# Editing a nanobody against the ribosomal processing cysteine protease Prp

The nanobody covered a face of the protease Prp built mainly from strands and adjoining loops. A hydrophobic patch lay beside a more polar region rich in arginine and lysine. Every structure and binding effect described here was predicted by computation, not measured.

Target sequence: MVEITYREIRNGFELKAEGHCRYAEKGKDIACAGVSTLIVALAKTLEENENKLKIPALIIVEDGYALICAYPKKRYYKEIASAFETVKQGVSWLSEEFEKNVKKLF

Starting nanobody: QVQLQESGGGLVQAGGSLRLSCAASGRISSNFLMGWFRQAPGKEREFVTAIFRRFGTTNYADSVKGRFTISRDNAKNTAYLQMNSLKPEDTAVYYCAGNDIDRGYYEEDIAYWGQGTQVTVSS

Modelled complex:
């Protein structure tokens, strides 16, 4: 099972994914692939918008652990928040469709 | 309680190199993030670089990418900053900073600060 947390931290946003995807049953690989795709898409979006952040986004993507933290500049706060909101909606959908594999903790 | 001690600052000519060290004493978890901020005279303190203890993942400010390299020695709870191709604008007090990664790494989130070490780059 992959557990996803999201929170607003002071001056920014944090998305975290923890869990094991390697022993997913056939057909369950789709859920882990979906989570991984959402995380990579967010990471790439933040990298391409680095000039809108106070510091470069903290991006960790490892087996069984992912963390993305972003600290947007004030004028870009809503734009960066929308990128995270898009990913949160994707996670919410995956947690409903694959409830045994993806757990939303936000 | 975590205490951070920087060393390695000094005076160097433009184009030169310096290596900073930051040793952490006390208990630190695998989720500890260590790095440097710097403050030039009359300017706000700014992020320079950080390294995540658990995976060795690094983050660099654009102004230092390609010139500075952060590394770690987990056995000694120490981070190293190799600074190459130094420029006069790199002149600043360099502060080691440490935090649990779940608290973030923006200046206002930092729980542990070193006392700072002066780096001066002459033209």
């Amino acid at each position: 099972m992959v557990e996803i947390t999201y929170r607003e931290i002071r001056n920014g946003f944090e998305l975290k994914a923890e869990g094991h995807c390697r022993y997913a049953e056939k057909g369950k690989d789709i859920a882990c692939a979906g989570v991984s795709t959402l995380i990579v898409a967010l990471a790439k979006t933040l990298e391409e918008n680095e000039n809108k952040l106070k510091i470069p986004a903290l991006i960790i993507v490892e087996d069984g652990y992912a963390l993305i933290c972003a600290y947007p500049k004030k004028r870009y706060y809503k734009e960066i928040a929308s990128a995270f909101e898009t990913v949160k909606q994707g996670v919410s959908w995956l947690s409903e469709e694959f409830e045994k594999n993806v757990k939303k903790l936000f | 309680q975590v205490q951070l001690q920087e060393s390695g600052g000094g005076l160097v000519q433009a184009g030169g190199s310096l290596r900073l060290s930051c040793a952490a004493s006390g208990r630190i978890s695998s989720n500890f993030l260590m790095g440097w901020f710097r403050q030039a005279p009359g300017k706000e303190r700014e992020f320079v670089t950080a390294i995540f203890r658990r995976f060795g993942t690094t983050n660099y400010a654009d102004s230092v990418k390609g010139r500075f390299t952060i590394s770690r020695d987990n056995a000694k709870n120490t981070a190293y900053l190799q600074m190459n191709s130094l420029k006069p604008e790199d002149t600043a007090v360099y502060y080691c900073a440490g935090n649990d990664i779940d608290r973030g790494y923006y200046e206002e989130d930092i729980a542990y600060w070193g006392q700072g070490t002066q780096v001066t780059v002459s033209s």

Numbering is sequential along each chain and follows no antibody scheme. At the start, the binder's CDR2 covered target I60 and Y65, its framework residue F47 rested on target I55 and P56, and its CDR3 reached target R10, K16, K54 and Y71, among others. Each mutant was compared with the parent sequence, meaning the best design up to that point.

## Mutant 1: F55W

When F55W was introduced, the predicted complex was much weaker. In CDR2, F55 had nestled against target I60, E62 and Y65, whereas the tryptophan mutant could not be placed reliably. The larger ring may not have fitted that site.

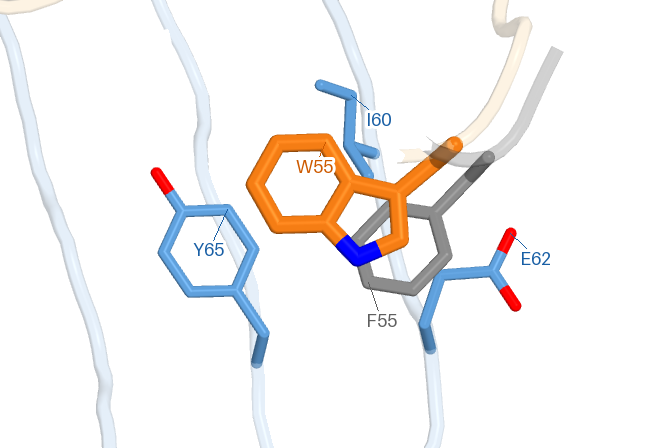
F55W beside target I60, E62 and Y65, with the old side chain in gray, the new one in orange and target residues in blue. The close-ups each come from a single predicted structure, whose polar contacts are dashed; a bond that most other predictions lack is treated as absent in the text.

## Mutant 2: G104Y

As a result of G104Y, predicted affinity fell sharply. G104 in CDR3 had only grazed target Y71, and with tyrosine no dependable binding arrangement emerged. Glycine takes little room and permits unusual backbone angles, either of which this loop may have needed.

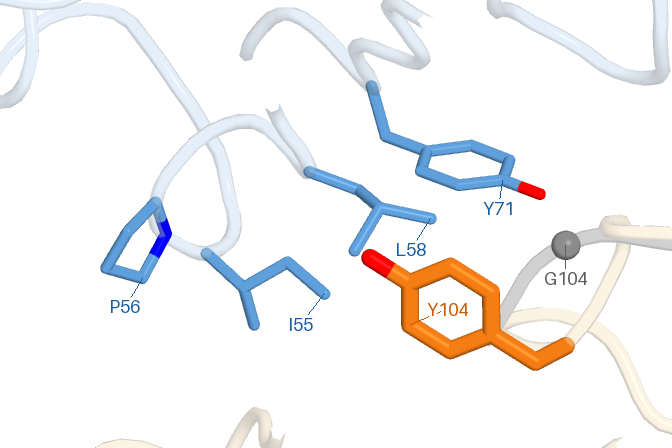
G104Y with target I55, P56, L58 and Y71.

## Mutant 3: G104T+Y106W

The binder received G104T+Y106W, and the outcome was a steep decline in predicted binding. In CDR3, G104 had skimmed target Y71, while Y106 had lain against target K54 and Y71. The mutant's position on Prp was uncertain. Losing glycine again was a plausible cause, though the bulkier tryptophan could also have contributed.

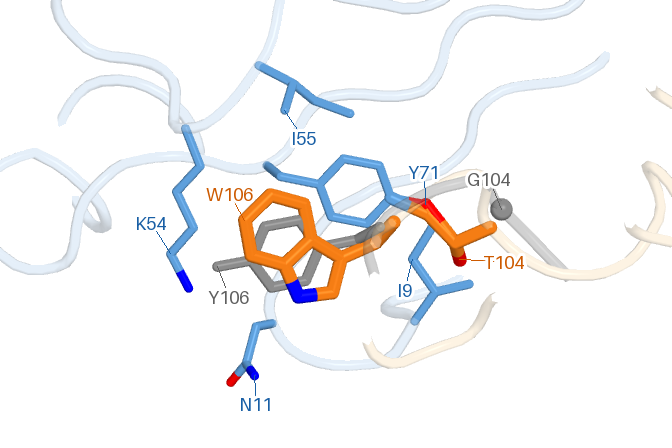
G104T+Y106W with target I9, N11, K54, I55 and Y71.

## Mutant 4: Y106D

When Y106D was introduced, the modelled complex was tighter. Tyrosine at this CDR3 position had simply leaned on target K54 and Y71. Aspartate kept the Y71 contact, formed a salt bridge with K54 and made a hydrogen bond to target N11. A compact carboxylate appeared to suit the lysine's positive charge and the asparagine's amide. This mutant became the parent sequence.

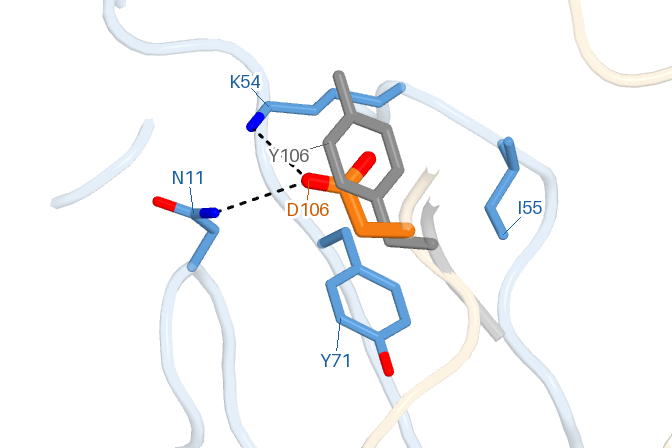
Y106D with target N11, K54, I55 and Y71.

## Mutant 5: F52L+D109N

As a result of F52L+D109N, computed affinity decreased. L52 in CDR2 still touched target I60, as phenylalanine had. In CDR3, the salt bridge from D109 to target R10 gave way to a hydrogen bond from N109 to that residue's backbone. The lost charge pair offered a likely explanation, but its effect could not be separated from that of the smaller leucine.

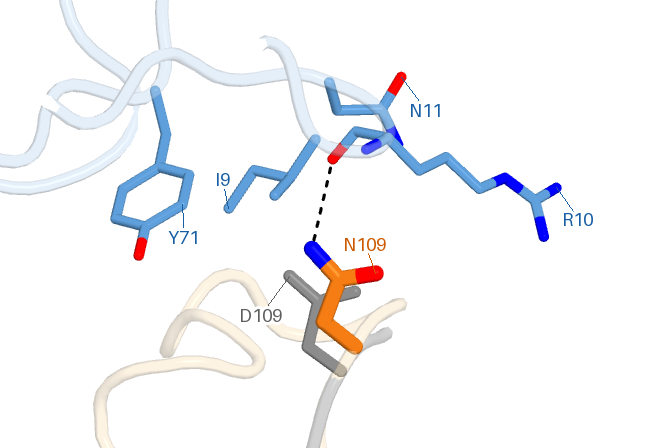
D109N with target I9, R10, N11 and Y71.

## Mutant 6: E108D+D109E

The edits E108D+D109E were made, and predicted binding declined severely. In CDR3, E108 had hydrogen-bonded to target N11 and D109 had paired with target R10. The mutant gave no trustworthy complex. Because both charges were preserved, side-chain length probably mattered at one or both positions.

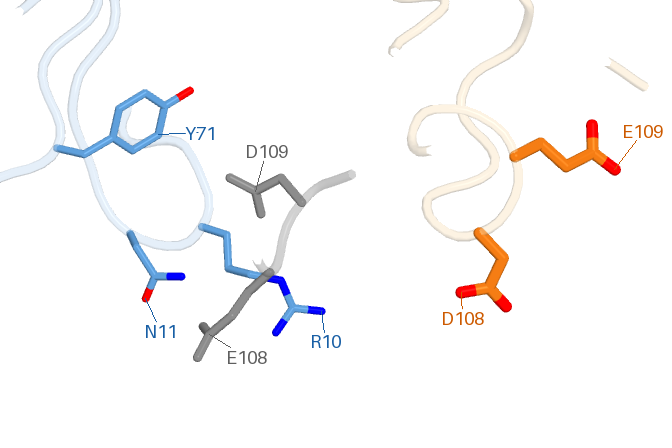
E108D+D109E laid onto the pose of the parent sequence, with target R10, N11 and Y71.

## Mutant 7: S29F+D106Y

With S29F+D106Y, the predicted complex was far weaker. S29 in CDR1 had made no lasting contact, whereas D106 had engaged target N11, K54 and Y71. The new contacts could not be established. Giving up the favorable aspartate probably explained part of the loss, while the contacts offered no account of any effect from S29F.

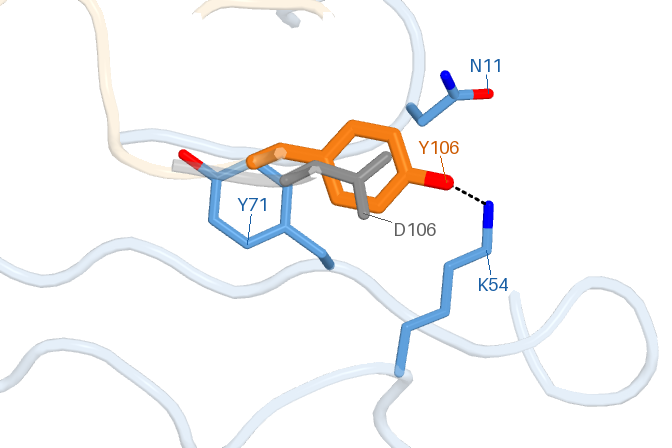
D106Y with target N11, K54 and Y71.

## Mutant 8: L33S+D106Y

Following L33S+D106Y, expected affinity decreased. Serine lost the faint contact that L33 in CDR1 had made with target L58. Y106 touched target N11, K54 and Y71, but offered K54 a hydrogen bond in place of a salt bridge. Other contacts shifted too: binder F52 gained target L58, for example, while binder I101 lost target L67. The missing charge pair may have mattered, though neither edit could take all the blame.

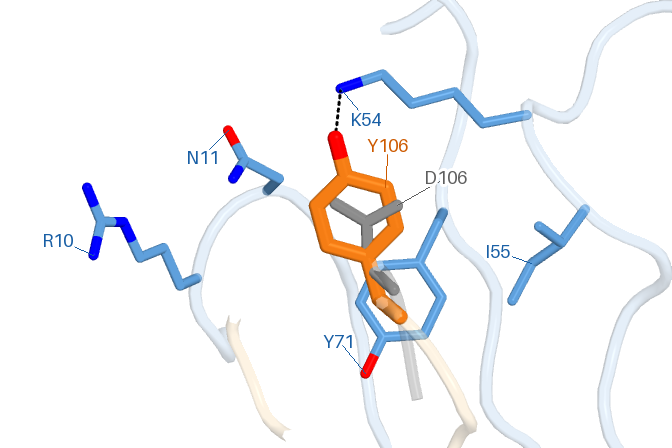
D106Y with target R10, N11, K54, I55 and Y71.

## Mutant 9: F55S

The binder received F55S, and the outcome was a large decline in modelled binding. Serine hydrogen-bonded to target E62 but gave up the ring's packing against target I60, E62 and Y65. Even a new salt bridge from binder R54 to E62 did not compensate. Together with F55W, this suggested a site suited to a nonpolar group of about phenylalanine's size.

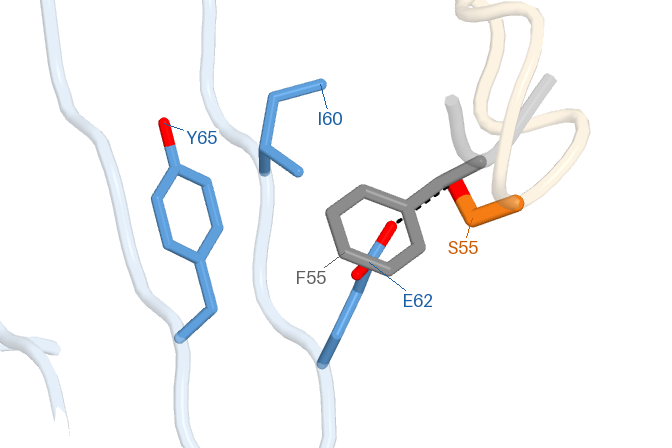
F55S with target I60, E62 and Y65.

## Mutant 10: T57E

When T57E was introduced, the computed complex was much weaker. T57 in CDR2 had sat against target I60, and the glutamate mutant found no convincing placement. A longer, charged side chain was probably a poor match for that hydrophobic residue, especially with the target's acidic E62 nearby.

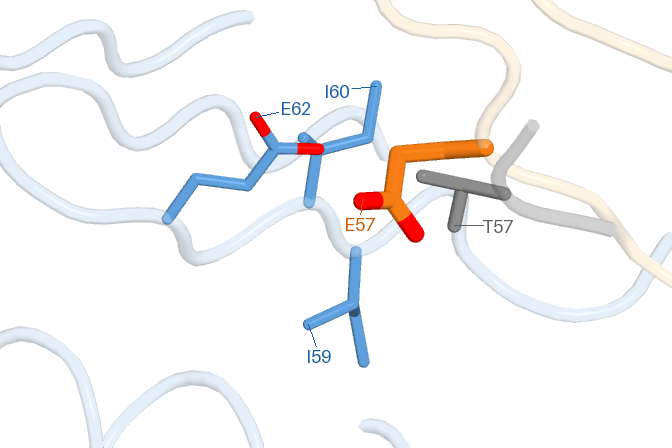
T57E with target I59, I60 and E62.

## Mutant 11: L33I

As a result of L33I, predicted affinity increased. Leucine in CDR1 had scarcely reached target L58, while isoleucine settled against it. The two side chains are equal in size, so branching closer to the backbone presumably presented the nonpolar surface more favorably. L33I joined Y106D in the parent sequence.

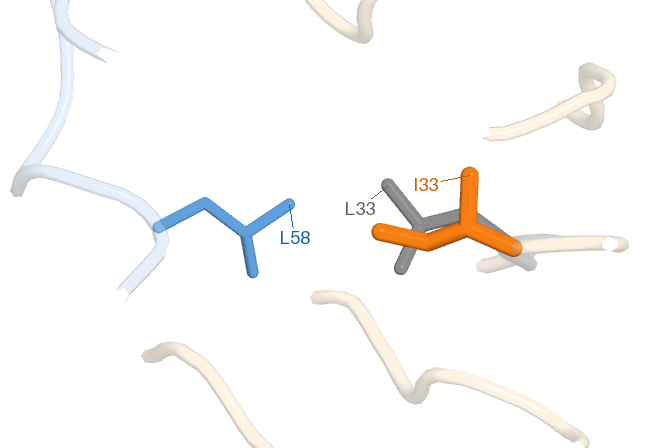
L33I with target L58.

## Mutant 12: F55M+I101V

The edits F55M+I101V were made, and expected binding declined steeply. F55 had covered target I60, E62 and Y65, and I101 in CDR3 had contacted target L58 and L67. The mutant's binding geometry was unresolved. Trading a ring for a flexible chain and shortening the isoleucine could each have thinned the hydrophobic contact.

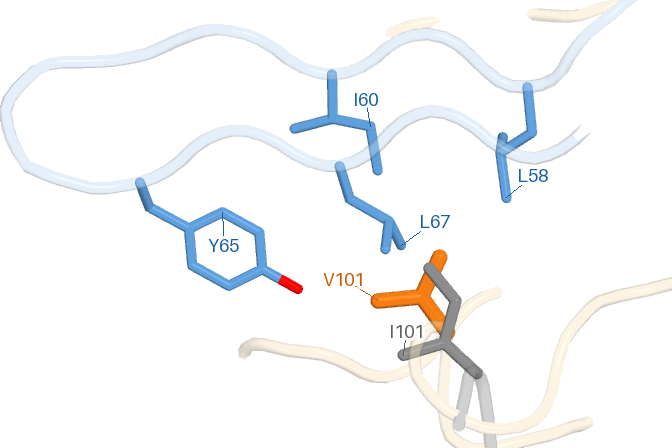
I101V with target L58, I60, Y65 and L67.

## Mutant 13: I33M+D106Y

When I33M+D106Y was introduced, the modelled complex was far weaker. M33 retained the contact with target L58. Y106 lay against target K54, I55 and Y71 without aspartate's salt bridge to K54. Binder D109 also lost its salt bridge to target R10, although binder E108 now touched that arginine. Disrupted charge pairing was a plausible cause, but methionine's share remained unknown.

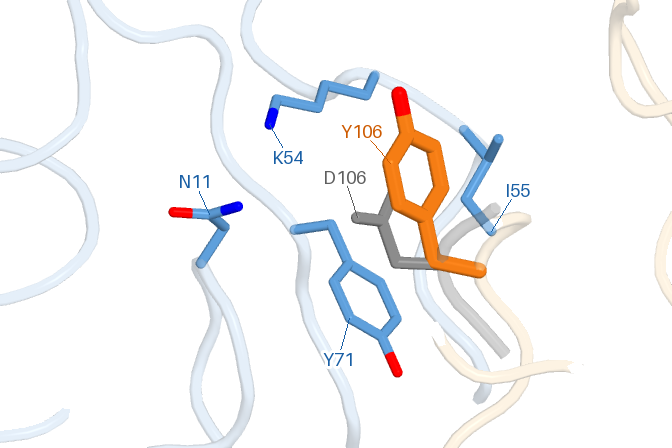
D106Y with target N11, K54, I55 and Y71.

## Mutant 14: D102W

As a result of D102W, computed affinity dropped greatly. D102 in CDR3 had formed a backbone hydrogen bond with target R7 and a salt bridge with target K16, while lying near the like charge of target E14. No reliable complex emerged with tryptophan. Any relief from repulsion was apparently outweighed by the lost salt bridge or the added bulk.

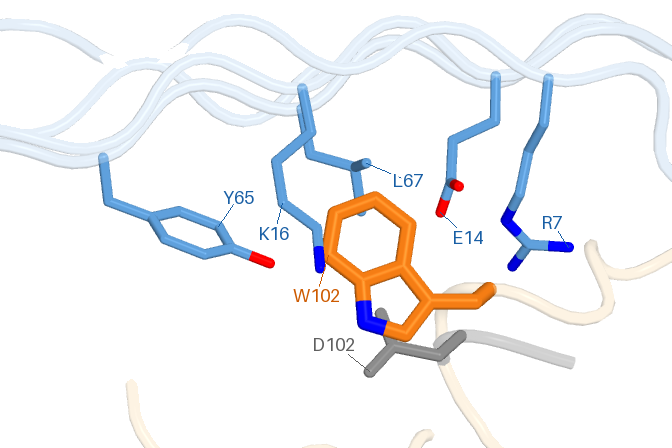
D102W laid onto the pose of the parent sequence, with target R7, E14, K16, Y65 and L67.

## Mutant 15: I33F+Y105F

The binder received I33F+Y105F, and predicted binding declined sharply. I33 had rested on target L58, and Y105 in CDR3 had made a backbone hydrogen bond with target Y71. The mutant could not be positioned with confidence. Phenylalanine may have crowded position 33, but a role for the lost tyrosine hydroxyl could not be excluded.

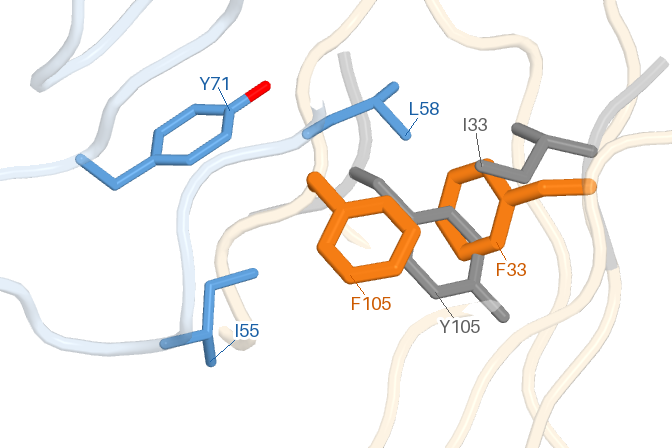
I33F+Y105F with target I55, L58 and Y71.

## Mutant 16: N59W+D106Q

When N59W+D106Q was introduced, the predicted complex was tighter. N59 in CDR2 had touched target P56 and hydrogen-bonded to its backbone, whereas W59 lay across target L58 and I60. Q106 stayed against target Y71, replaced the salt bridge to target K54 with a hydrogen bond, and added another to the backbone of target R10. Binder E108 left target N11 to form its own salt bridge with K54.

Binder I33 lost its packing against target L58, and framework K65 lost its salt bridge to target E50. Broader hydrophobic cover and the rearranged polar network may have outweighed these losses, though neither edit was tested alone. Both were carried into the parent sequence.

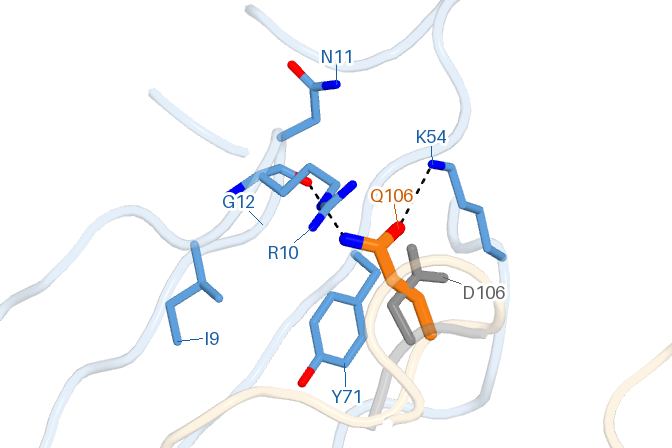
D106Q with target I9, R10, N11, G12, K54 and Y71.

## Mutant 17: G104R

As a result of G104R, modelled affinity decreased sharply. Glycine's glancing contact with target Y71 was replaced by a similarly faint one with target R7, and binder Q106 lost its hydrogen bond to target K54. The two arginines may have repelled each other, but a need for glycine's small size or flexibility better fitted all the substitutions tried here.

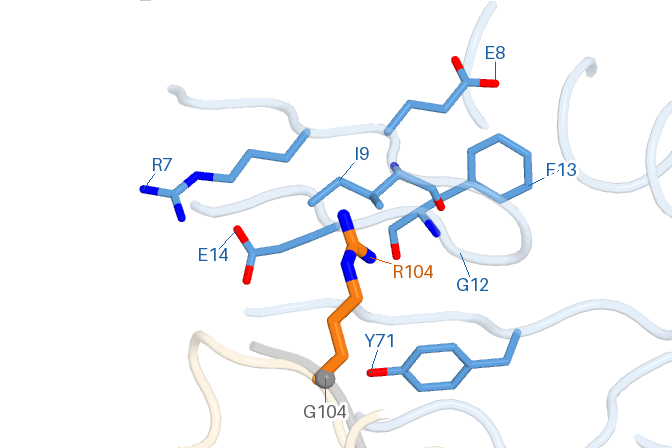
G104R with target residues including R7, I9, E14 and Y71.

## The best design

Mutant 16 was the best overall and was predicted to bind far better than the starting nanobody, with a confidently modelled interface. Relative to the start, it carried L33I+N59W+Y106Q.

Final sequence: QVQLQESGGGLVQAGGSLRLSCAASGRISSNFIMGWFRQAPGKEREFVTAIFRRFGTTWYADSVKGRFTISRDNAKNTAYLQMNSLKPEDTAVYYCAGNDIDRGYQEEDIAYWGQGTQVTVSS

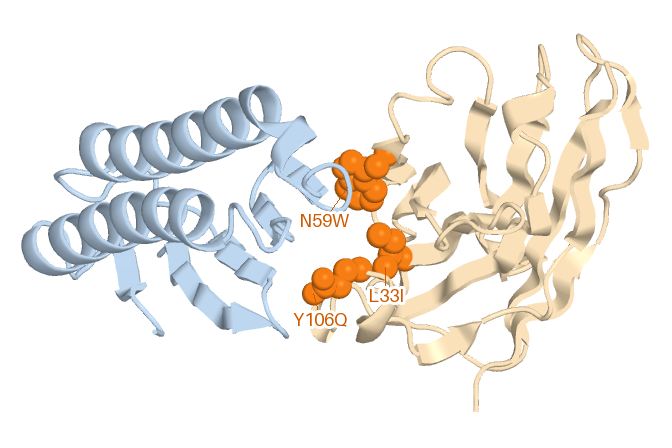
The whole final complex, with the target in pale blue, the binder in pale orange and the side chains that differ from the start as orange spheres.

## What Prp wants from a binder

The predictions favored closely fitted nonpolar side chains over the hydrophobic patch. Binder F52, F55, T57 and W59 converged on target I60, with W59 also covering target L58. Binder F47 met target I55 and P56, and binder I101 met target L67. Phenylalanine was the best residue tried at binder position 55. Isoleucine improved on leucine at position 33, although its packing did not persist in the final complex.

Around that patch, the predictions favored polar and acidic CDR3 residues of suitable length. Binder D102, E108 and D109 paired with target K16, K54 and R10, respectively. At binder position 106, aspartate outperformed tyrosine, and glutamine did well alongside W59, with K54 held in a salt bridge in both cases.

The predictions argued against replacing binder G104, putting tryptophan or serine at 55, placing glutamate at 57, or exchanging D102 for a bulky aromatic. Swapping the acids at 108 and 109 was also disfavored, so preserving charge alone was not enough to preserve predicted binding.